Changes to a minibinder against a Cellulomonas anti-anti-sigma factor

The starting design is an 83-residue helical minibinder that rests its second and third helices against the target, an anti-anti-sigma factor from Cellulomonas. Structures and binding outcomes here all come from computer prediction, with nothing measured at the bench.

Target sequence: MPPATPSDHRGPAGEVTTRTGTSDGIVVVLTGEVDAGLQPQMDAALDAVVRSGGAGGLVVDAEELTYIDSVGVSFLLRLREHTGGGRLTVLGTPPRVRTLLDLIGVTSRFDLHDRI

Starting design: DDDEEEEEIIEEAKEIAAQAEAALEEAEESGEENYYYYIDRFLKSVQKIAQRVEKNPKLRKRIRKIFEKVWEKLLEAWRRRRQ

Computed backbone of the complex, before any changes:
């Protein structure tokens, strides 16, 4: 996307946000292009997860994610460390993310749900 | 052709793994605190390979054997620093 071109109407260029899930857990929502430019949003989301202490669970919603780079995957791995040893659920996992996690041998640490 | 391309990708994976291990060793010797930099660099290199092998499960299995050992070392080093 050229800088600041909102006319696409495919949503924002990229966002990392949080919301309350159905069990009062945290849902981290990844939208658009998630890369190093979103580091402050990723840090804020991680802080929210740490402050929650994992009560009620943690889910990553990637259904609207269009691109993620290595910094974004590092963020997923950081979130995984706050599941208390359980698997981190990822909804709408892009095939590229699944392949990357497979290549480093960590897919058993995640509960990956495909798109569509 | 295809066999040569696959072996080329394997050699690139080995180079990526060797570079990551060398960087980790240097970081440990220097007392580096921020291992996210090394994790991010490694994952960036893995991502380039991932897009080239996404539809080739046999090649992915060979590459996983190379990368998972490096990942285990990076993760262990990172966890030691956080304790």

The binder's F42, L43, V46, V53, I63, F67 and W71 cover a hydrophobic patch formed by the target's V73, L77, L103 and I104. Around it, the binder's R60 and R64 form salt bridges with target D102, R79 pairs with target E81, and Y36 hydrogen-bonds to target R78. Each mutant makes a single change to the running best, which at first is this design.

First comes E68Q, in helix 3, where the glutamate only grazes the target's L103, I104 and G105. The change is predicted to make little difference to binding, so the running best stays. The glutamine settles against target G105, but neither that contact nor the loss of negative charge seems to count for much.

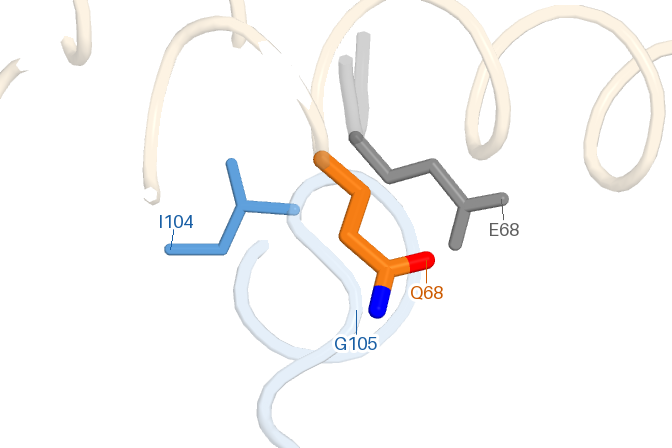
E68Q beside target I104 and G105, with the old side chain in gray, the new one in orange and the target's residues in blue. Here and below, any dashes link polar atoms that lie close in one sampled model; the text goes by what most predictions agree on, which may be fewer bonds.

L75I alters a helix 3 leucine that brushes target E81. Predicted affinity shows no real departure from the running best, and the change is set aside. The isoleucine makes no consistent contact with the target, which suggests that the leucine's light touch contributes little.

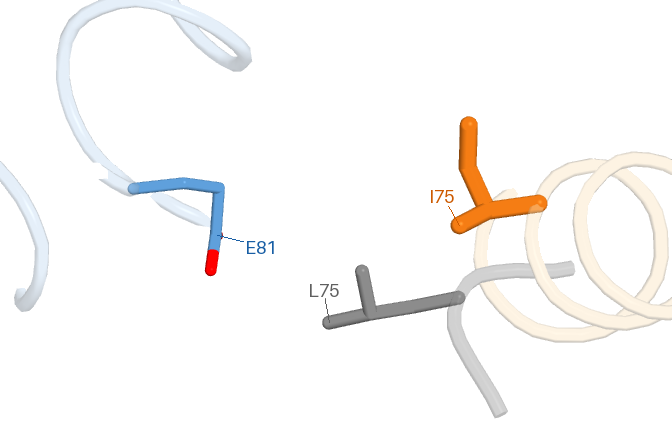
L75I with target E81.

R64H replaces a helix 3 arginine that lies against the target's D102, L103 and G105 and forms a salt bridge with D102. Modelled binding worsens, and the arginine stays. Histidine still reaches target L103 and G105 but loses D102, while the binder's W78 gains contact with target R78. Shorter and mostly uncharged, histidine is probably a poor partner for the aspartate.

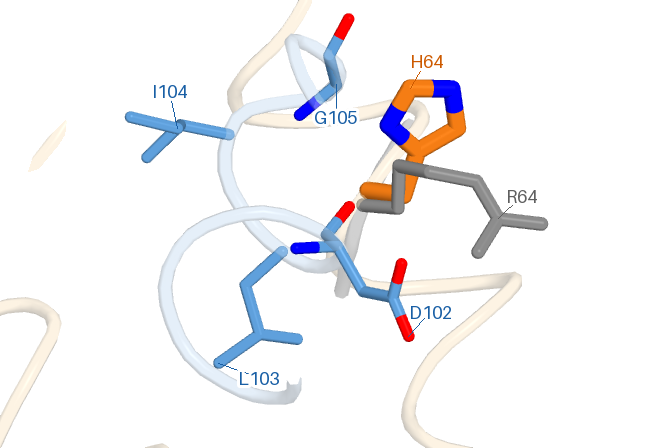
R64H among target D102, L103, I104 and G105.

In helix 2, K44 has only a glancing contact with target S70. Applied to this binder, K44A is predicted to be beneficial, and the mutant becomes the running best. Alanine hardly meets S70 either, but other contacts shift: the binder's L43 moves from target S70 to L77, V46 gains target L100 and F67 gains target I104, while A50 and E54 leave target T99 and P95. The binder may sit better on the hydrophobic patch, though the contacts at position 44 do not explain why.

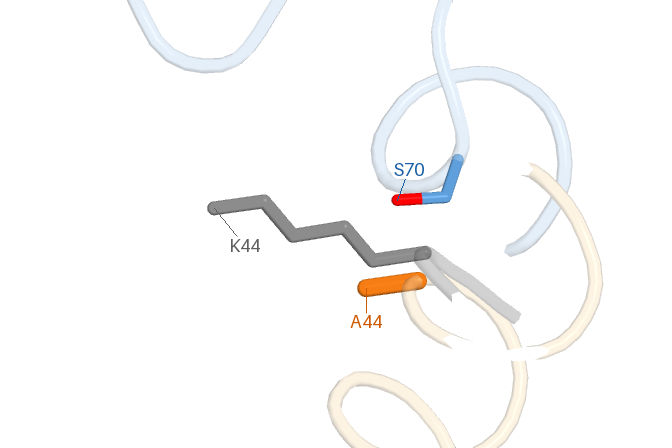
K44A near target S70.

F42, also in helix 2, rests against target I104. Applied to the running best, F42R strongly disfavors predicted binding and is dropped. The mutant cannot be placed reliably on the target, so there are no new contacts to read. A charged side chain in place of an aromatic ring plausibly disrupts the hydrophobic interface, the binder's own core, or both.

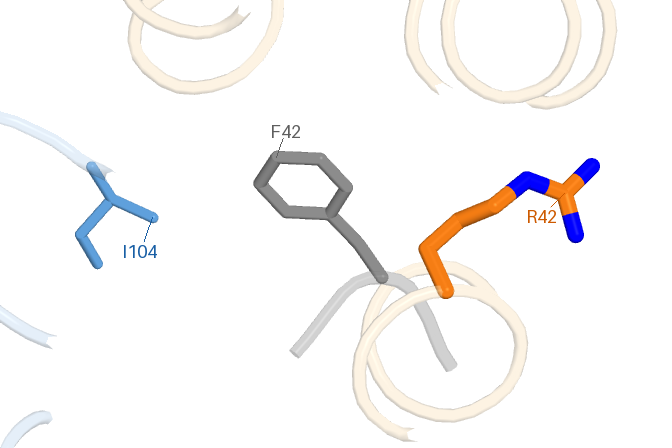
R42 of the F42R mutant, laid onto the earlier design's pose, with target I104.

R79E reverses the charge of a helix 3 residue that forms a salt bridge with target E81. The change is expected to weaken binding and is not kept. The glutamate has no lasting contact with the target, and the binder's L43 loses target L77. Repulsion from E81 may add to the cost of the missing bridge.

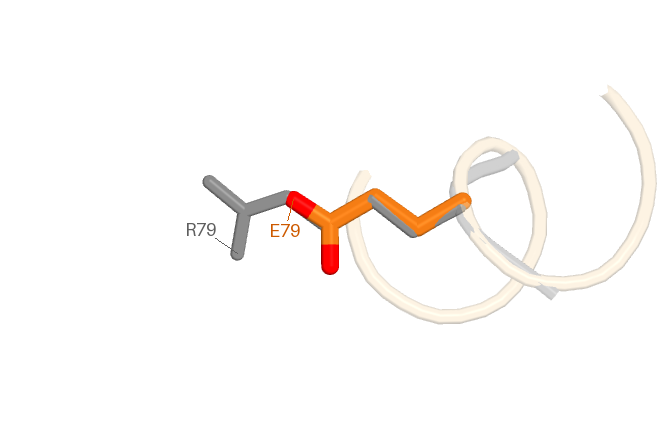
R79E, with the old binder laid onto the new pose and no target residue close enough to be drawn.

Next is E68L, at the glutamate that skims the target's L103, I104 and G105. It is predicted to hurt binding badly, so E68 stays. The leucine only brushes target I104 and G105. The binder's A50 regains target T99, but the contacts that L43, V46 and F67 gained with K44A disappear. Since glutamine was tolerated, lost charge is an unlikely cause; a hydrophobic residue at this edge may instead favor a poorer seating.

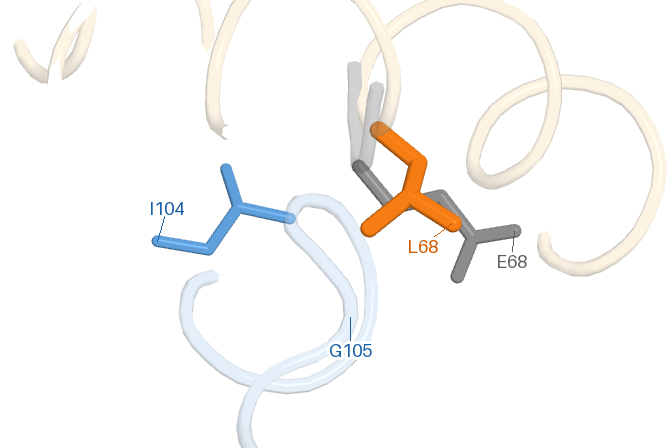
E68L beside target I104 and G105.

For L75Y, the leucine being replaced now lies against target E81. Computed affinity is about level with the running best, which stands. The tyrosine contacts E81 and hydrogen-bonds to it, while the binder's R79 loses its bridge to that residue and L43 loses target L77. One polar partner for E81 may simply be standing in for another.

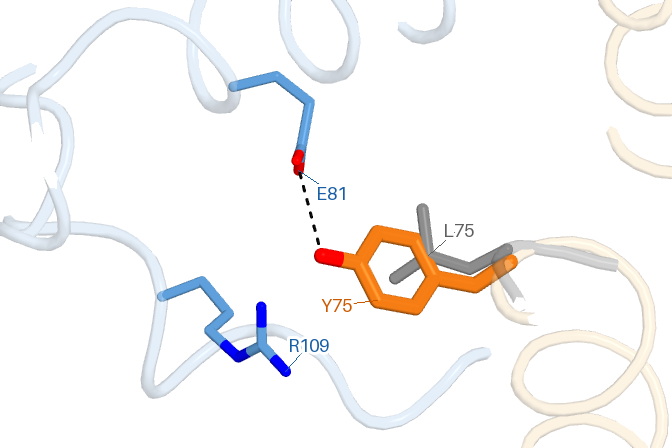
L75Y with target E81 and R109.

V46L lengthens a helix 2 side chain nestled among the target's L100, L103 and I104. In the prediction, binding worsens, and valine is retained. Although larger, leucine touches these residues only lightly. The binder's Q47 shifts from target L100 to R96, and W71 loses target V106. The site appears to fit valine's compact shape, with the extra length nudging neighbors out of place.

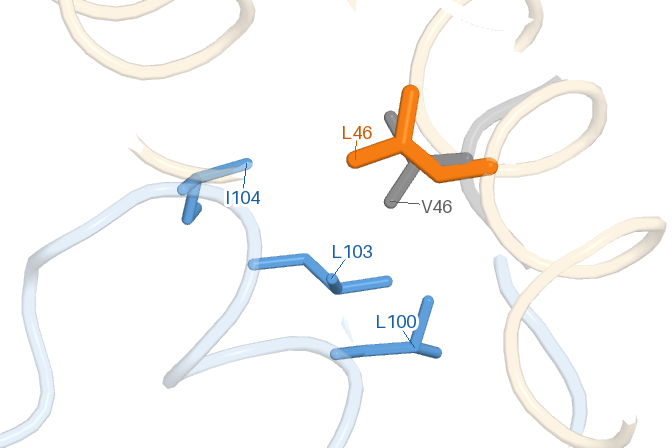
V46L against target L100, L103 and I104.

In the running best, Q47 of helix 2 contacts the target's D69, S70 and L100 and hydrogen-bonds to the S70 backbone. Q47M is predicted to benefit binding and is carried forward. Methionine gives up the hydrogen bond and lies against target D69, R96 and L100. The binder's A50 gains target T99 and L100, while L43 loses target I104. A flexible nonpolar chain probably suits the surface of L100 and the hydrocarbon stem of R96 better than an amide does.

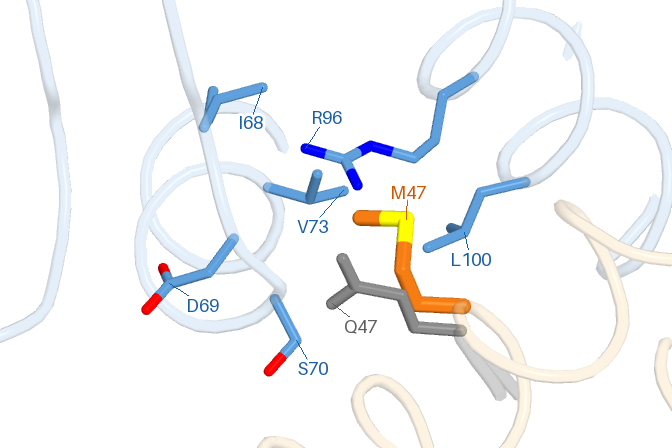
Q47M among target I68, D69, S70, V73, R96 and L100.

Y36, early in helix 2, now leans on target R78. Applied to the running best, Y36W favors binding in the model, and this mutant takes over. Tryptophan keeps R78, extends to target L77 and hydrogen-bonds to target S74. The binder's M47 also gains target S70, while Q51 loses its close contact with target R96. The indole likely helps by offering both a broader face and an NH donor.

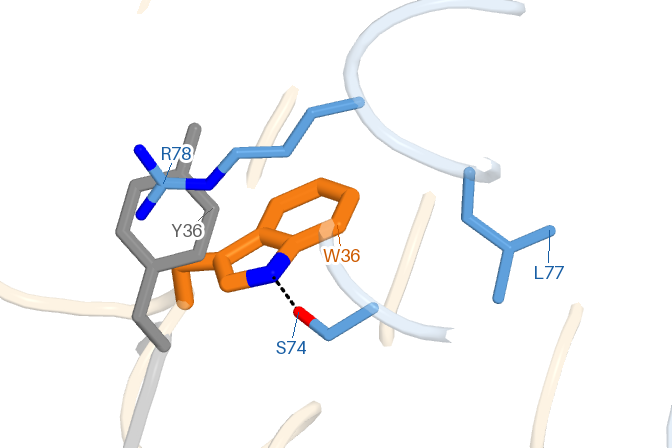
Y36W with target S74, L77 and R78.

E68S shortens the glutamate at the fringe of the target's L103, I104 and G105. It is expected to leave binding about as it is, and is not adopted. Serine makes the same faint contacts. Taken with glutamine and leucine, this suggests that polarity matters more here than size or charge.

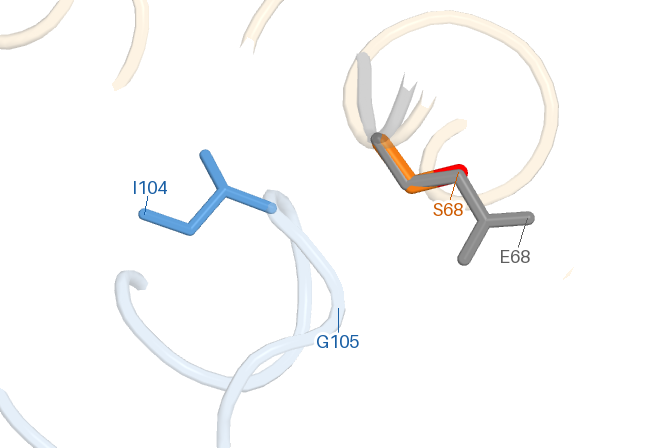
E68S beside target I104 and G105.

Now consider A50F, at a helix 2 alanine that sits against target T99. It is predicted to hurt binding severely and is discarded. The ring reaches target R96, T99, L100 and L103, the binder's D40 forms a salt bridge with target R78, and L43 gains target V73 and I104. However, W36 loses its hydrogen bond to target S74, F42 loses target I104, and V46 loses target L100. The ring seems to act as a wedge, making contacts of its own while displacing the rest of the helix.

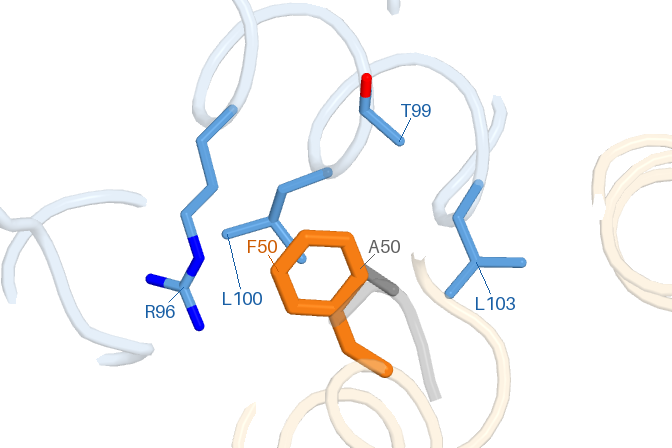
A50F against target R96, T99, L100 and L103.

R60Q replaces a helix 3 arginine that bridges to target D102 and touches target L103. Predicted affinity stays close to the running best, so R60 remains. Glutamine loses the bridge but contacts target T99 and L103, while the binder's R64 closes in on D102 and Q51 regains target R96. R64 may be enough to satisfy the aspartate.

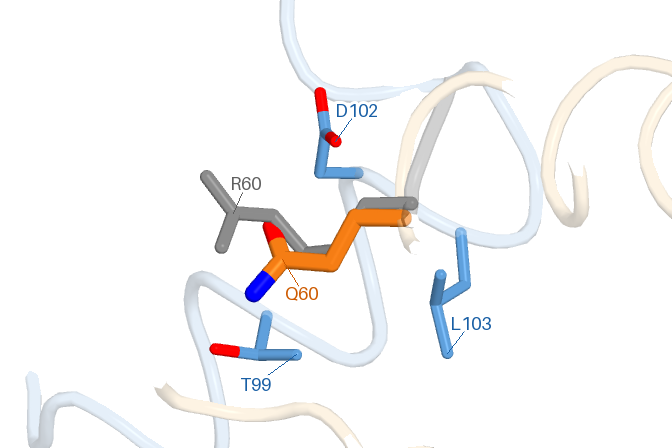
R60Q with target T99, D102 and L103.

A50Y changes the alanine facing target T99 to tyrosine. Modelled binding worsens sharply, and the alanine stays. Tyrosine contacts target T99 and L100 and hydrogen-bonds to the backbone of target R96, but the binder's other contacts rearrange just as with phenylalanine, including the losses at W36, F42 and V46. Bulk is the likely problem for both rings, and a hydrogen bond does not make up for it.

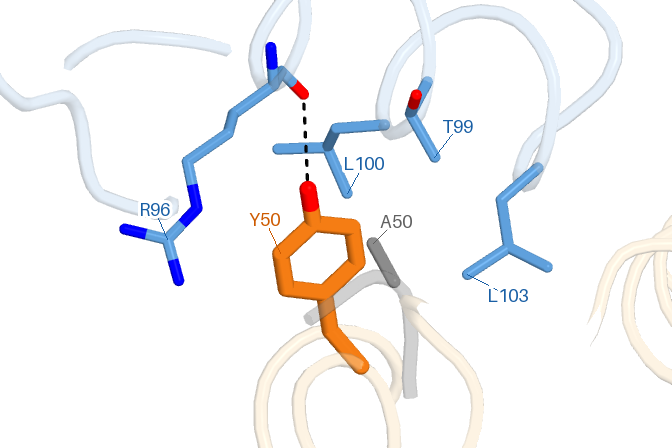
A50Y against target R96, T99, L100 and L103.

A44 lies at the margin of target S70. Applied to this binder, A44R is predicted to be roughly neutral and is not kept. Arginine likewise only grazes S70. Because a long, positive side chain is tolerated here, the earlier gain from K44A cannot simply be put down to removing charge or bulk.

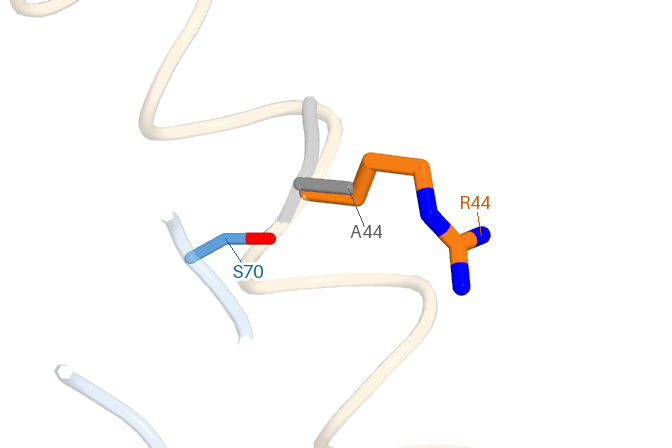
A44R near target S70.

Q51, in helix 2, makes only slight contact with target R96. Applied to the running best, Q51R is about neutral for predicted binding, and glutamine stays. The new arginine lies against R96, bringing like charges together, while the binder's E54 forms a salt bridge with R96. The repulsion and attraction may roughly cancel.

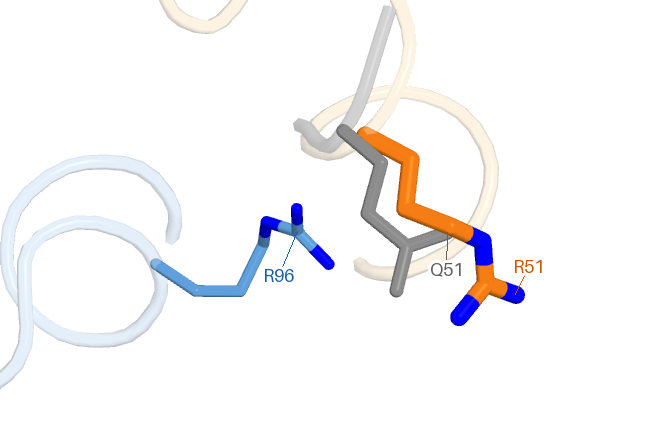
Q51R with target R96.

Q51M changes the same glutamine at the edge of target R96. It is expected to leave binding much as it is, and the running best stands. Methionine scarcely touches R96, consistent with a peripheral position that contributes little.

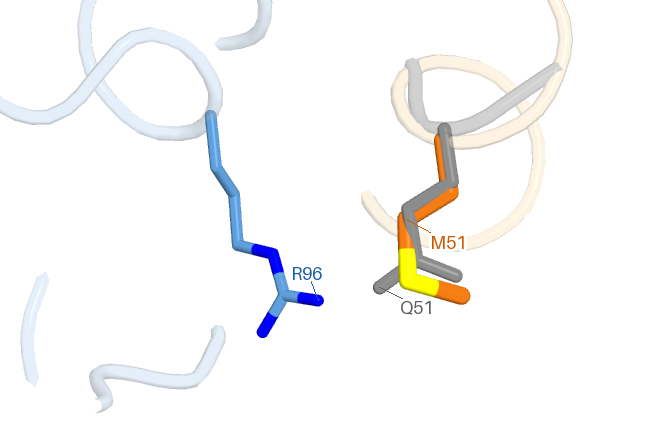
Q51M with target R96.

The best design overall carries K44A, Q47M and Y36W. It is predicted to bind far better than the starting design, with a confidently modelled interface.

Final design: DDDEEEEEIIEEAKEIAAQAEAALEEAEESGEENYWYYIDRFLASVMKIAQRVEKNPKLRKRIRKIFEKVWEKLLEAWRRRRQ

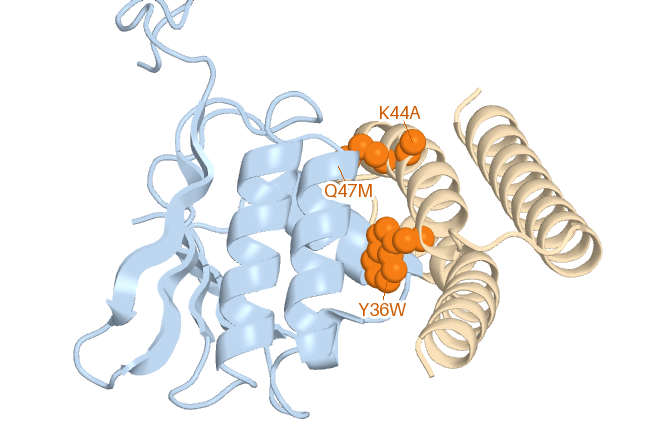
The whole final complex, with the target in pale blue, the binder in pale orange and the side chains that differ from the start as orange spheres.

For this target, the predictions favor a closely fitted hydrophobic face over its L77, L100, L103 and I104. On the binder, that means phenylalanine at 42, compact valine at 46 and flexible methionine at 47, with a small alanine at 50 opposite target T99. L43, V53, I63, F67 and W71 complete this face, though they were never varied. At 36, the predictions favor tryptophan, which spans target L77 and R78 and hydrogen-bonds to S74.

At the rim, they favor arginine at binder position 64 for target D102, and arginine over glutamate at 79 near target E81. Position 68 does best kept polar, and alanine or arginine serves at 44, while 51, 60 and 75 tolerate the changes tried. The changes to avoid, by these predictions, are arginine at 42, leucine at 46 or 68, aromatic rings at 50, histidine at 64 and a negative charge at 79. Extra contacts at one position appear to be worth little if they unseat the hydrophobic face around it.